Client: My target is an EVE domain-containing protein from Lactobacillales: MNYWIIPSNPKFYNTKDAFKDLKVVQWQQGRTKSIEIGDIIFIYEGGENQSIIIKSEVIDKDIERHFIDDEPYYVGQQTFNAPWMTLLLIKKYPDNLITFDSLKAVGVKGNIQSPRRIDQKIITQLNL

My starting minibinder is: MTEEEIRRWVDIARRLRVNRSEVRIILVLLERALEDPEQREFYLEAAERQLRAFFRRVRERNQ

Structure prediction before any mutation:
Amino acid sequence: MNYWIIPSNPKFYNTKDAFKDLKVVQWQQGRTKSIEIGDIIFIYEGGENQSIIIKSEVIDKDIERHFIDDEPYYVGQQTFNAPWMTLLLIKKYPDNLITFDSLKAVGVKGNIQSPRRIDQKIITQLNL
Amino acid sequence: MTEEEIRRWVDIARRLRVNRSEVRIILVLLERALEDPEQREFYLEAAERQLRAFFRRVRERNQ
Repeated sequence: MNYWIIPSNPKFYNTKDAFKDLKVVQWQQGRTKSIEIGDIIFIYEGGENQSIIIKSEVIDKDIERHFIDDEPYYVGQQTFNAPWMTLLLIKKYPDNLITFDSLKAVGVKGNIQSPRRIDQKIITQLNL
Repeated sequence: MTEEEIRRWVDIARRLRVNRSEVRIILVLLERALEDPEQREFYLEAAERQLRAFFRRVRERNQ
């Protein structure tokens, strides 16, 4: 089991409301091939918020078809590319609690602009 | 939905041997509802939503 941080851009998708309402969302895998079923995904909201908003579990992956009815949560135009993974909500975090600055203080380096594996020690230090 | 009814739906999903990811999600959610009584309603609400959406899609394809 691995832990990941994945950025979300609120200009394209209303991630908070999608997880709150649906409990289960489909997320584009992109080029990230090493994410596996059972892995934990922390979703980081960029832009003004710059904090982790969602803890989720990967319950399915390598899905060709987008079938979860989440069109109400789209904000802007975005390319819709397979494959998909399915994320199950574990926990929601308040804005400005698990911030970018707090991630840097415990050893996360660079900007969060793509999926990144994180060490379990970071999870423990931030009580994620 | 009662625990007995949830078990029946799990049994049905497993017997169908469906490789479709839509059914797999419903099965996972139902199994979590059996395993976690405190979050049971959370998982059942999610499972019911996915089940309704699944049958709606089936009807639309058959038209």

Consultant: All structures and outcomes discussed here are computed predictions, and none is a laboratory measurement.

Client: With the starting design as the reference, what does R20Y do?

Consultant: It is expected to reduce affinity. Neither side chain at this loop position holds a steady target contact, so the effect is probably indirect. Binder Arg17 gains a salt bridge to target Asp60, but binder Glu22 loses its own to target Arg65. The reference stays.

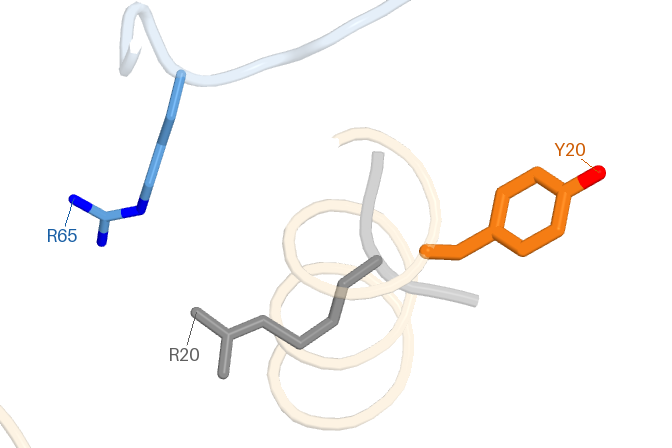
R20Y near target Arg65, with the old side chain gray, the new one orange and target residues blue. In every panel, a dashed line is a polar contact in that particular model; a bond that most other predictions lack is treated as absent in the text.

Client: What about R49F, R56Y and R57Y in the third helix?

Consultant: A predicted loss. Phe49 still rests on target Leu22, but Tyr56 has no charge to preserve the salt bridge with target Asp69. Tyr57 lies against target Arg65, giving up arginine's packing and backbone hydrogen bond with target Phe67. Those lost polar contacts may explain it.

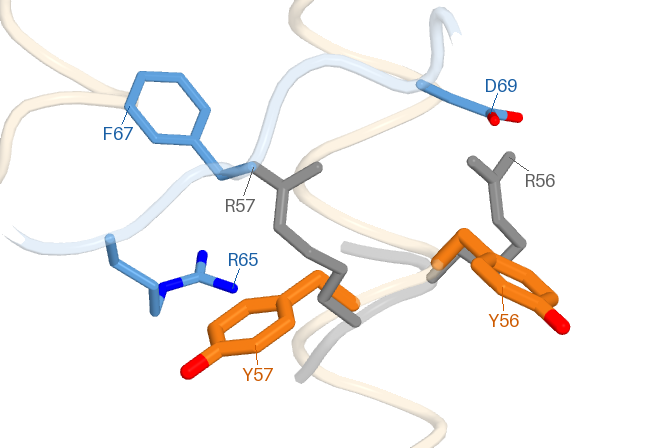
R57Y and R56Y with target Arg65, Phe67 and Asp69.

Client: And R20S, S21A and V28T together?

Consultant: This variant is expected to enhance affinity and becomes the reference. Loop residue Ser20 stays off the target. In the second helix, Ala21 keeps serine's packing on target Ile63 and Phe67, while Thr28 only grazes target Ile59, where valine packed. Alanine may suit that nonpolar patch and favor the helix, but no substitution can be credited individually.

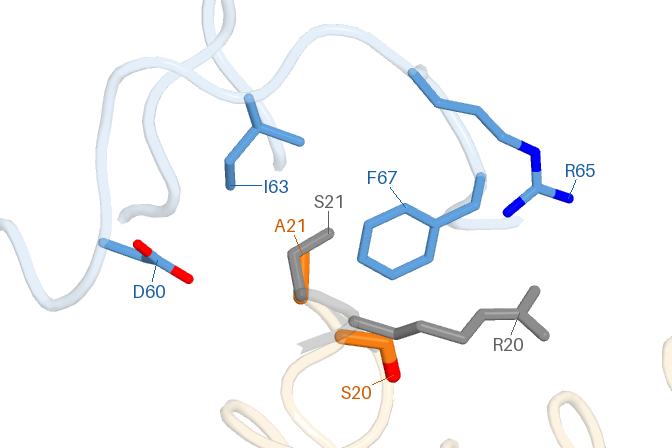
S21A and R20S with target Asp60, Ile63, Arg65 and Phe67.

Client: How do R8A, Q50N and R57E compare with that?

Consultant: Predicted affinity is about level, so the reference stands. Position 8, in the first helix, makes no steady contact, and Asn50, in the third, skims target Ile68 as glutamine did. Binder Glu57 turns a like-charge encounter with target Arg65 into a salt bridge. However, its Phe67 contacts go, and positions 56 and 57 both release target Asp69, so the changes may cancel.

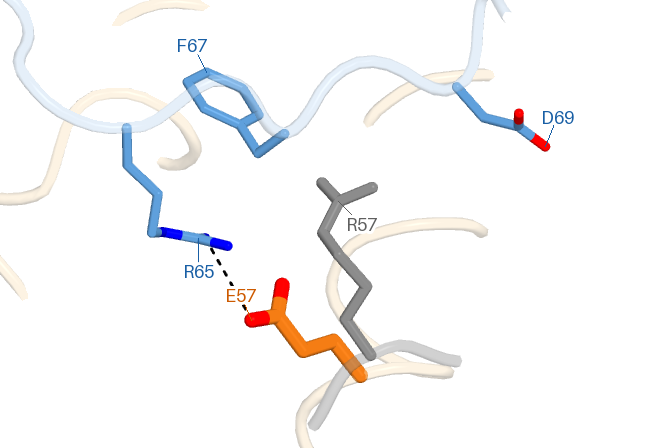
R57E with target Arg65, Phe67 and Asp69.

Client: What happens with Q50S alone?

Consultant: A large loss is predicted. Serine gives up glutamine's light touch on target Ile68, while binder Arg49 gains a hydrogen bond to the backbone of target Asp21. Serine may be too small here, though so faint a contact hardly explains the size of the drop.

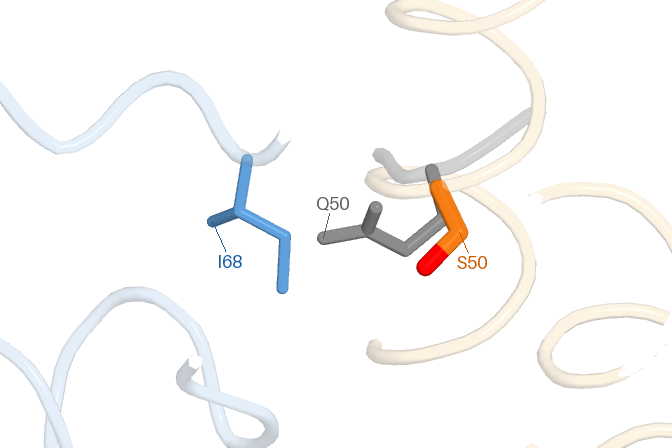
Q50S with target Ile68.

Client: Suppose I combine E22M, R32L and R57L.

Consultant: Expected affinity falls sharply, and the binder can no longer be placed reliably. In the reference, these residues form salt bridges with target Arg65, Glu57 and Asp69, respectively. Nonpolar replacements cannot pair with those charges, which is a plausible cause, although their shares are unknown.

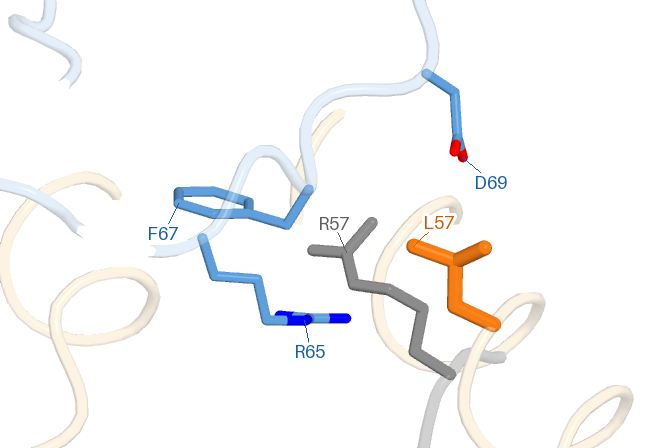
R57L laid onto the earlier design's pose, with target Arg65, Phe67 and Asp69.

Client: How about R24W, F42H and R49M?

Consultant: Together they bring a predicted loss. Trp24, in the second helix, trades a salt bridge with target Asp60 for packing there and a hydrogen bond to the backbone of target Ile59. His42, in the third, stays on target Lys23 but swaps packing on target Leu89 for a backbone hydrogen bond. Met49 retains target Leu22. The new bonds may not repay the lost charge pair and nonpolar contact.

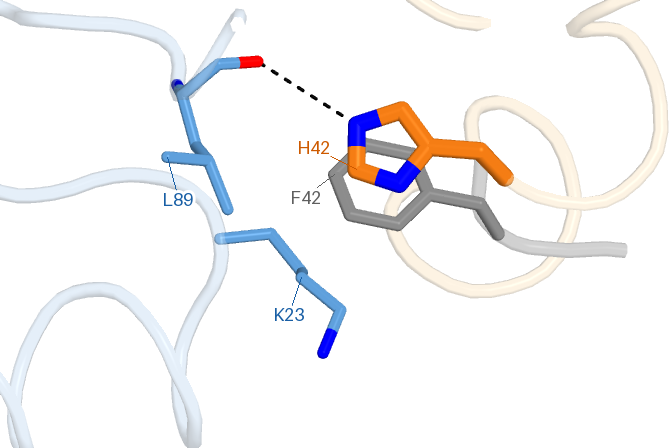
F42H with target Lys23 and Leu89.

Client: And E22F with Y43A and Q50M?

Consultant: They are expected to reduce affinity greatly, and the binding arrangement becomes uncertain. Phe22 cannot form glutamate's salt bridge with target Arg65, and Ala43, in the third helix, lacks the ring that lay on target Leu88. Either could matter, and Met50's part is unclear.

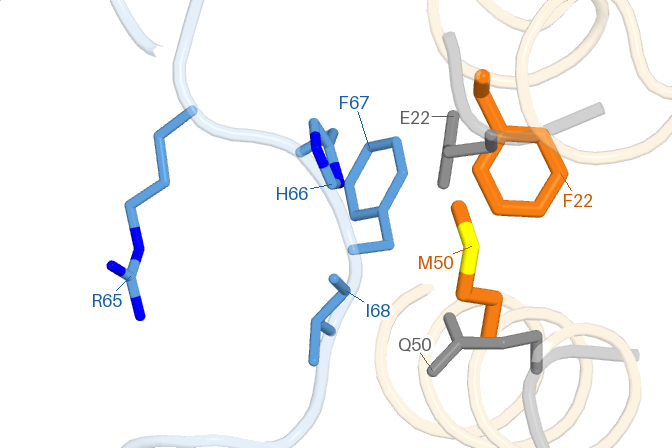
E22F and Q50M with target Arg65, His66, Phe67 and Ile68.

Client: What does Q50I do by itself?

Consultant: Predicted affinity hardly moves, and the reference remains. Isoleucine packs on target Phe67, where glutamine brushed Ile68. Binder Phe42 picks up target Leu88, while binder Ile25 leaves target Val24. The nonpolar contact seems to be rearranged without net benefit.

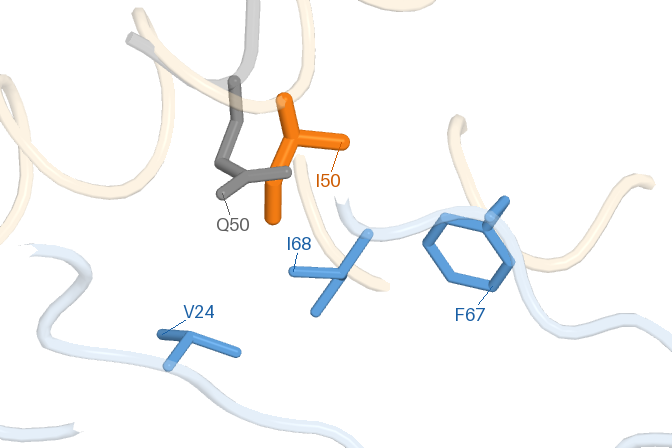
Q50I with target Val24, Phe67 and Ile68.

Client: And I25V, in the second helix?

Consultant: That gives a predicted gain and becomes the reference. Valine keeps isoleucine's contacts with target Val24 and Phe67 but leaves Ile68 and Thr86, and binder Gln50 now reaches target Val24. Being one carbon smaller may let the helices settle more comfortably against this nonpolar surface.

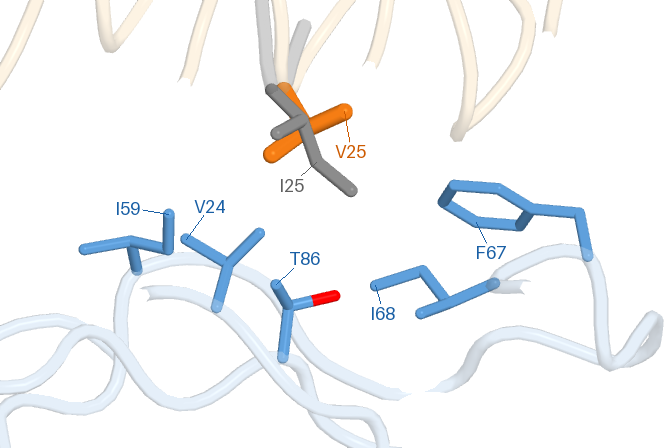
I25V with target Val24, Ile59, Phe67, Ile68 and Thr86.

Client: What about R32K, further along that helix?

Consultant: Affinity is expected to fall. Lysine keeps the salt bridge with target Glu57 and adds packing on target Leu88, so the contacts offer no obvious cause. Arginine's broader charged group may pair better with the glutamate.

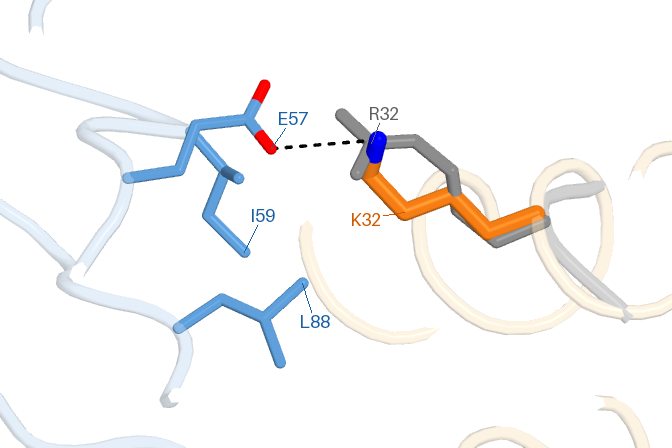
R32K with target Glu57, Ile59 and Leu88.

Client: How does R52P, in the third helix, fare?

Consultant: It is expected to enhance affinity, making it the new reference. Neither residue steadily touches the target, but other contacts shift. Binder Phe42 gains target Leu88, and binder Gln50 moves from target Val24 to Ile68. Binder Val25 and Arg49 leave target Val24 and Leu22, respectively. Proline tends to bend or break helices and may reposition this one, though the contacts alone do not explain the benefit.

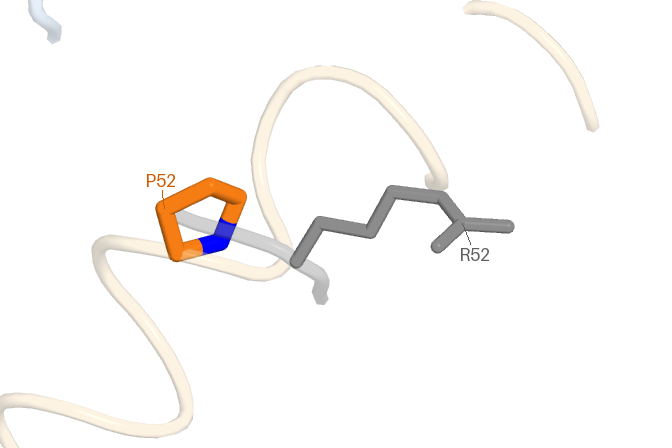
R52P, with no target residue close enough to be drawn.

Client: What if R32K comes with L51I and R56E?

Consultant: The prediction is a large loss. Lys32 again contacts target Glu57 and Leu88, and Ile51, in the third helix, newly reaches target Phe67. Glu56 forfeits the salt bridge with target Asp69, whose charge it now shares, and binder Phe42 and Gln50 slip off target Leu88 and Ile68. The charge reversal may compound the cost of lysine.

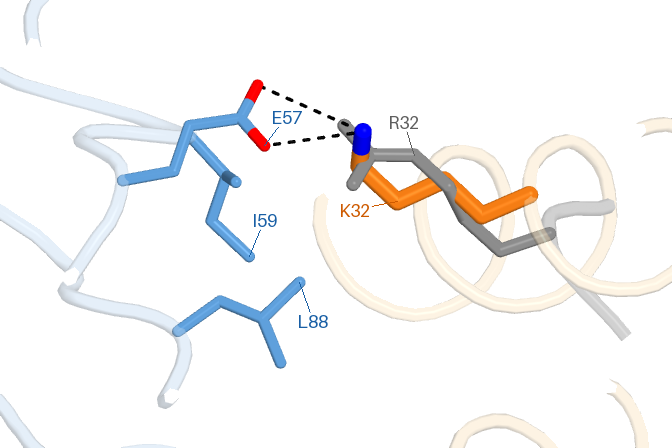
R32K with target Glu57, Ile59 and Leu88.

Client: And E22D, in the second helix?

Consultant: A loss in affinity is predicted. Aspartate still packs on target Phe67 but drops the salt bridge with target Arg65, probably because it is shorter. Binder Arg56 also loses target Asp69, and packing on target Ile59 and Ile68 slips. Reach appears to matter alongside charge.

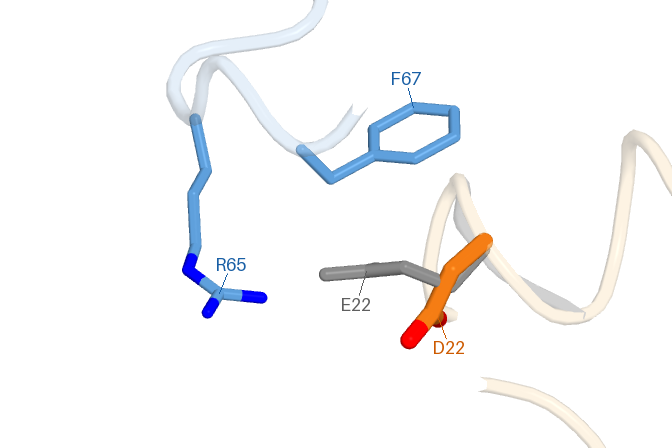
E22D with target Arg65 and Phe67.

Client: What do E22K, Y43L and Q50Y give?

Consultant: They are expected to reduce affinity substantially. Lys22 stays on target Phe67, but its positive charge cannot pair with target Arg65. Leu43 grazes target Leu88 as tyrosine did, and Tyr50 adds Phe67 to its Ile68 contact. Binder Arg56 again loses target Asp69, so the extra packing apparently cannot offset the missing salt bridges.

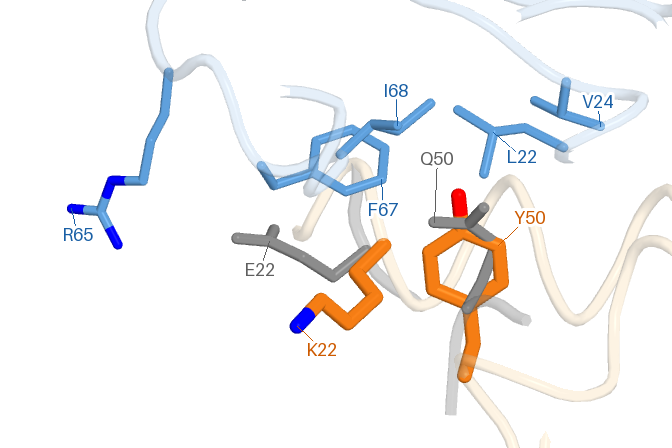
Q50Y and E22K with target Leu22, Val24, Arg65, Phe67 and Ile68.

Client: How about E31L, R32K and E45D?

Consultant: Expected affinity goes down. Position 31, in the second helix, stays off the target, and Asp45, in the third, preserves glutamate's salt bridge with target Lys23. Lys32 contacts target Glu57 and Leu88, while binder Phe42 leaves Leu88 and binder Arg49 nears the like-charged Lys23. Given its result alone, R32K probably contributes.

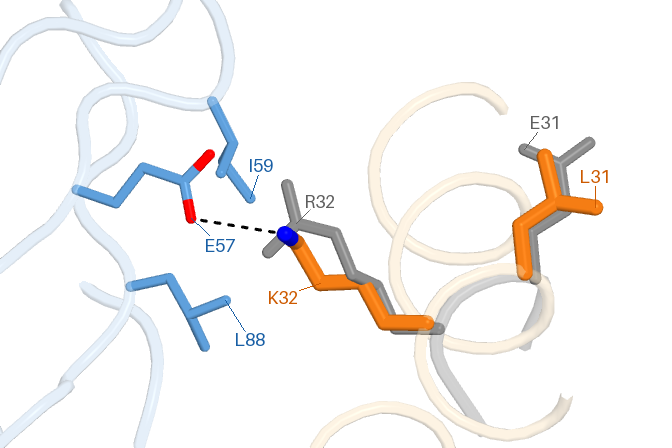
R32K and E31L with target Glu57, Ile59 and Leu88.

Client: And L29F, Y43F and E45Q?

Consultant: These bring a large predicted loss, with no dependable placement on the target. Binder Leu29, in the second helix, sat against target Val24, where phenylalanine may be too bulky. Gln45 lacks the charge that paired with target Lys23, and Phe43 removes a hydroxyl from a ring that only skimmed target Leu88. The effects cannot be separated.

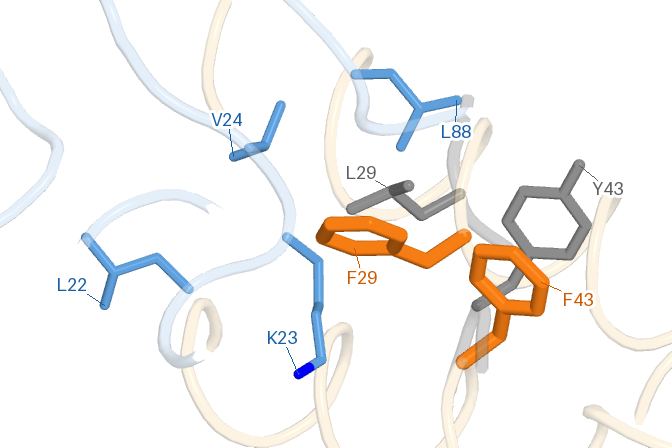
L29F and Y43F with target Leu22, Lys23, Val24 and Leu88.

Client: What does I12L do?

Consultant: Predicted affinity is essentially unchanged, so the reference holds. Both residues are nonpolar and of similar size, and neither makes steady target contact from this first-helix position.

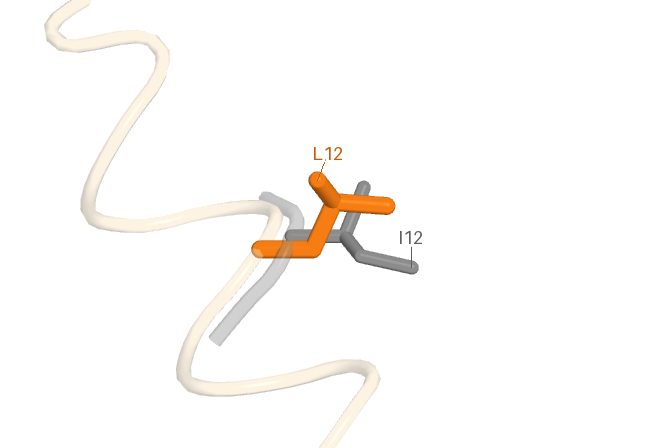
I12L, with no target residue close enough to be drawn.

Client: Which design comes out best overall?

Consultant: The one carrying R20S, S21A, I25V, V28T and R52P. Its predicted affinity is far above the starting design's, and its interface is modelled with confidence. Its sequence is: MTEEEIRRWVDIARRLRVNSAEVRVILTLLERALEDPEQREFYLEAAERQLPAFFRRVRERNQ

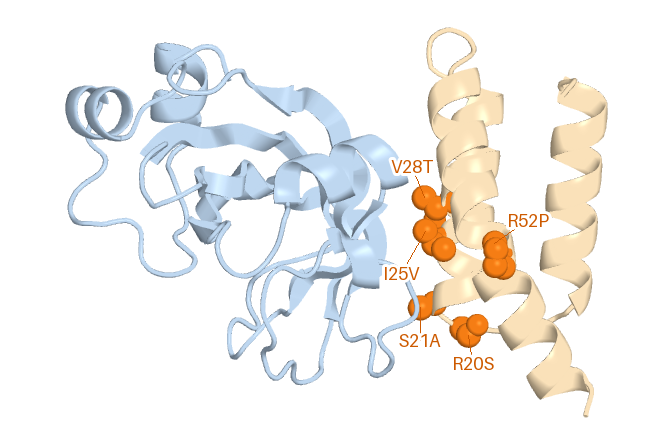
The final complex, with the target pale blue, the binder pale orange and side chains that differ from the start as orange spheres.

Client: What does this target want from a binder?

Consultant: The predictions favor modest side chains along the second helix: Ala21 on target Ile63 and Phe67, Val25 on Phe67, Thr28 on Ile59 and Leu29 on Val24. From the third helix, aromatic Phe42 covers target Lys23, Leu88 and Leu89, Ala46 rests on Lys23, and Gln50 meets Ile68. Pro52 appears to help indirectly.

They also favor complementary charges around that packing. Binder Glu22 and Glu60 pair with target Arg65, and binder Glu45 with target Lys23. Binder Arg24, Arg32 and Arg56 pair with target Asp60, Glu57 and Asp69, respectively.

The clearest things to avoid are aspartate at 22, lysine at 32, serine at 50 and tyrosine at 20, each a predicted loss on its own. Combined variants also argue against removing or reversing the paired charges, even in exchange for more packing.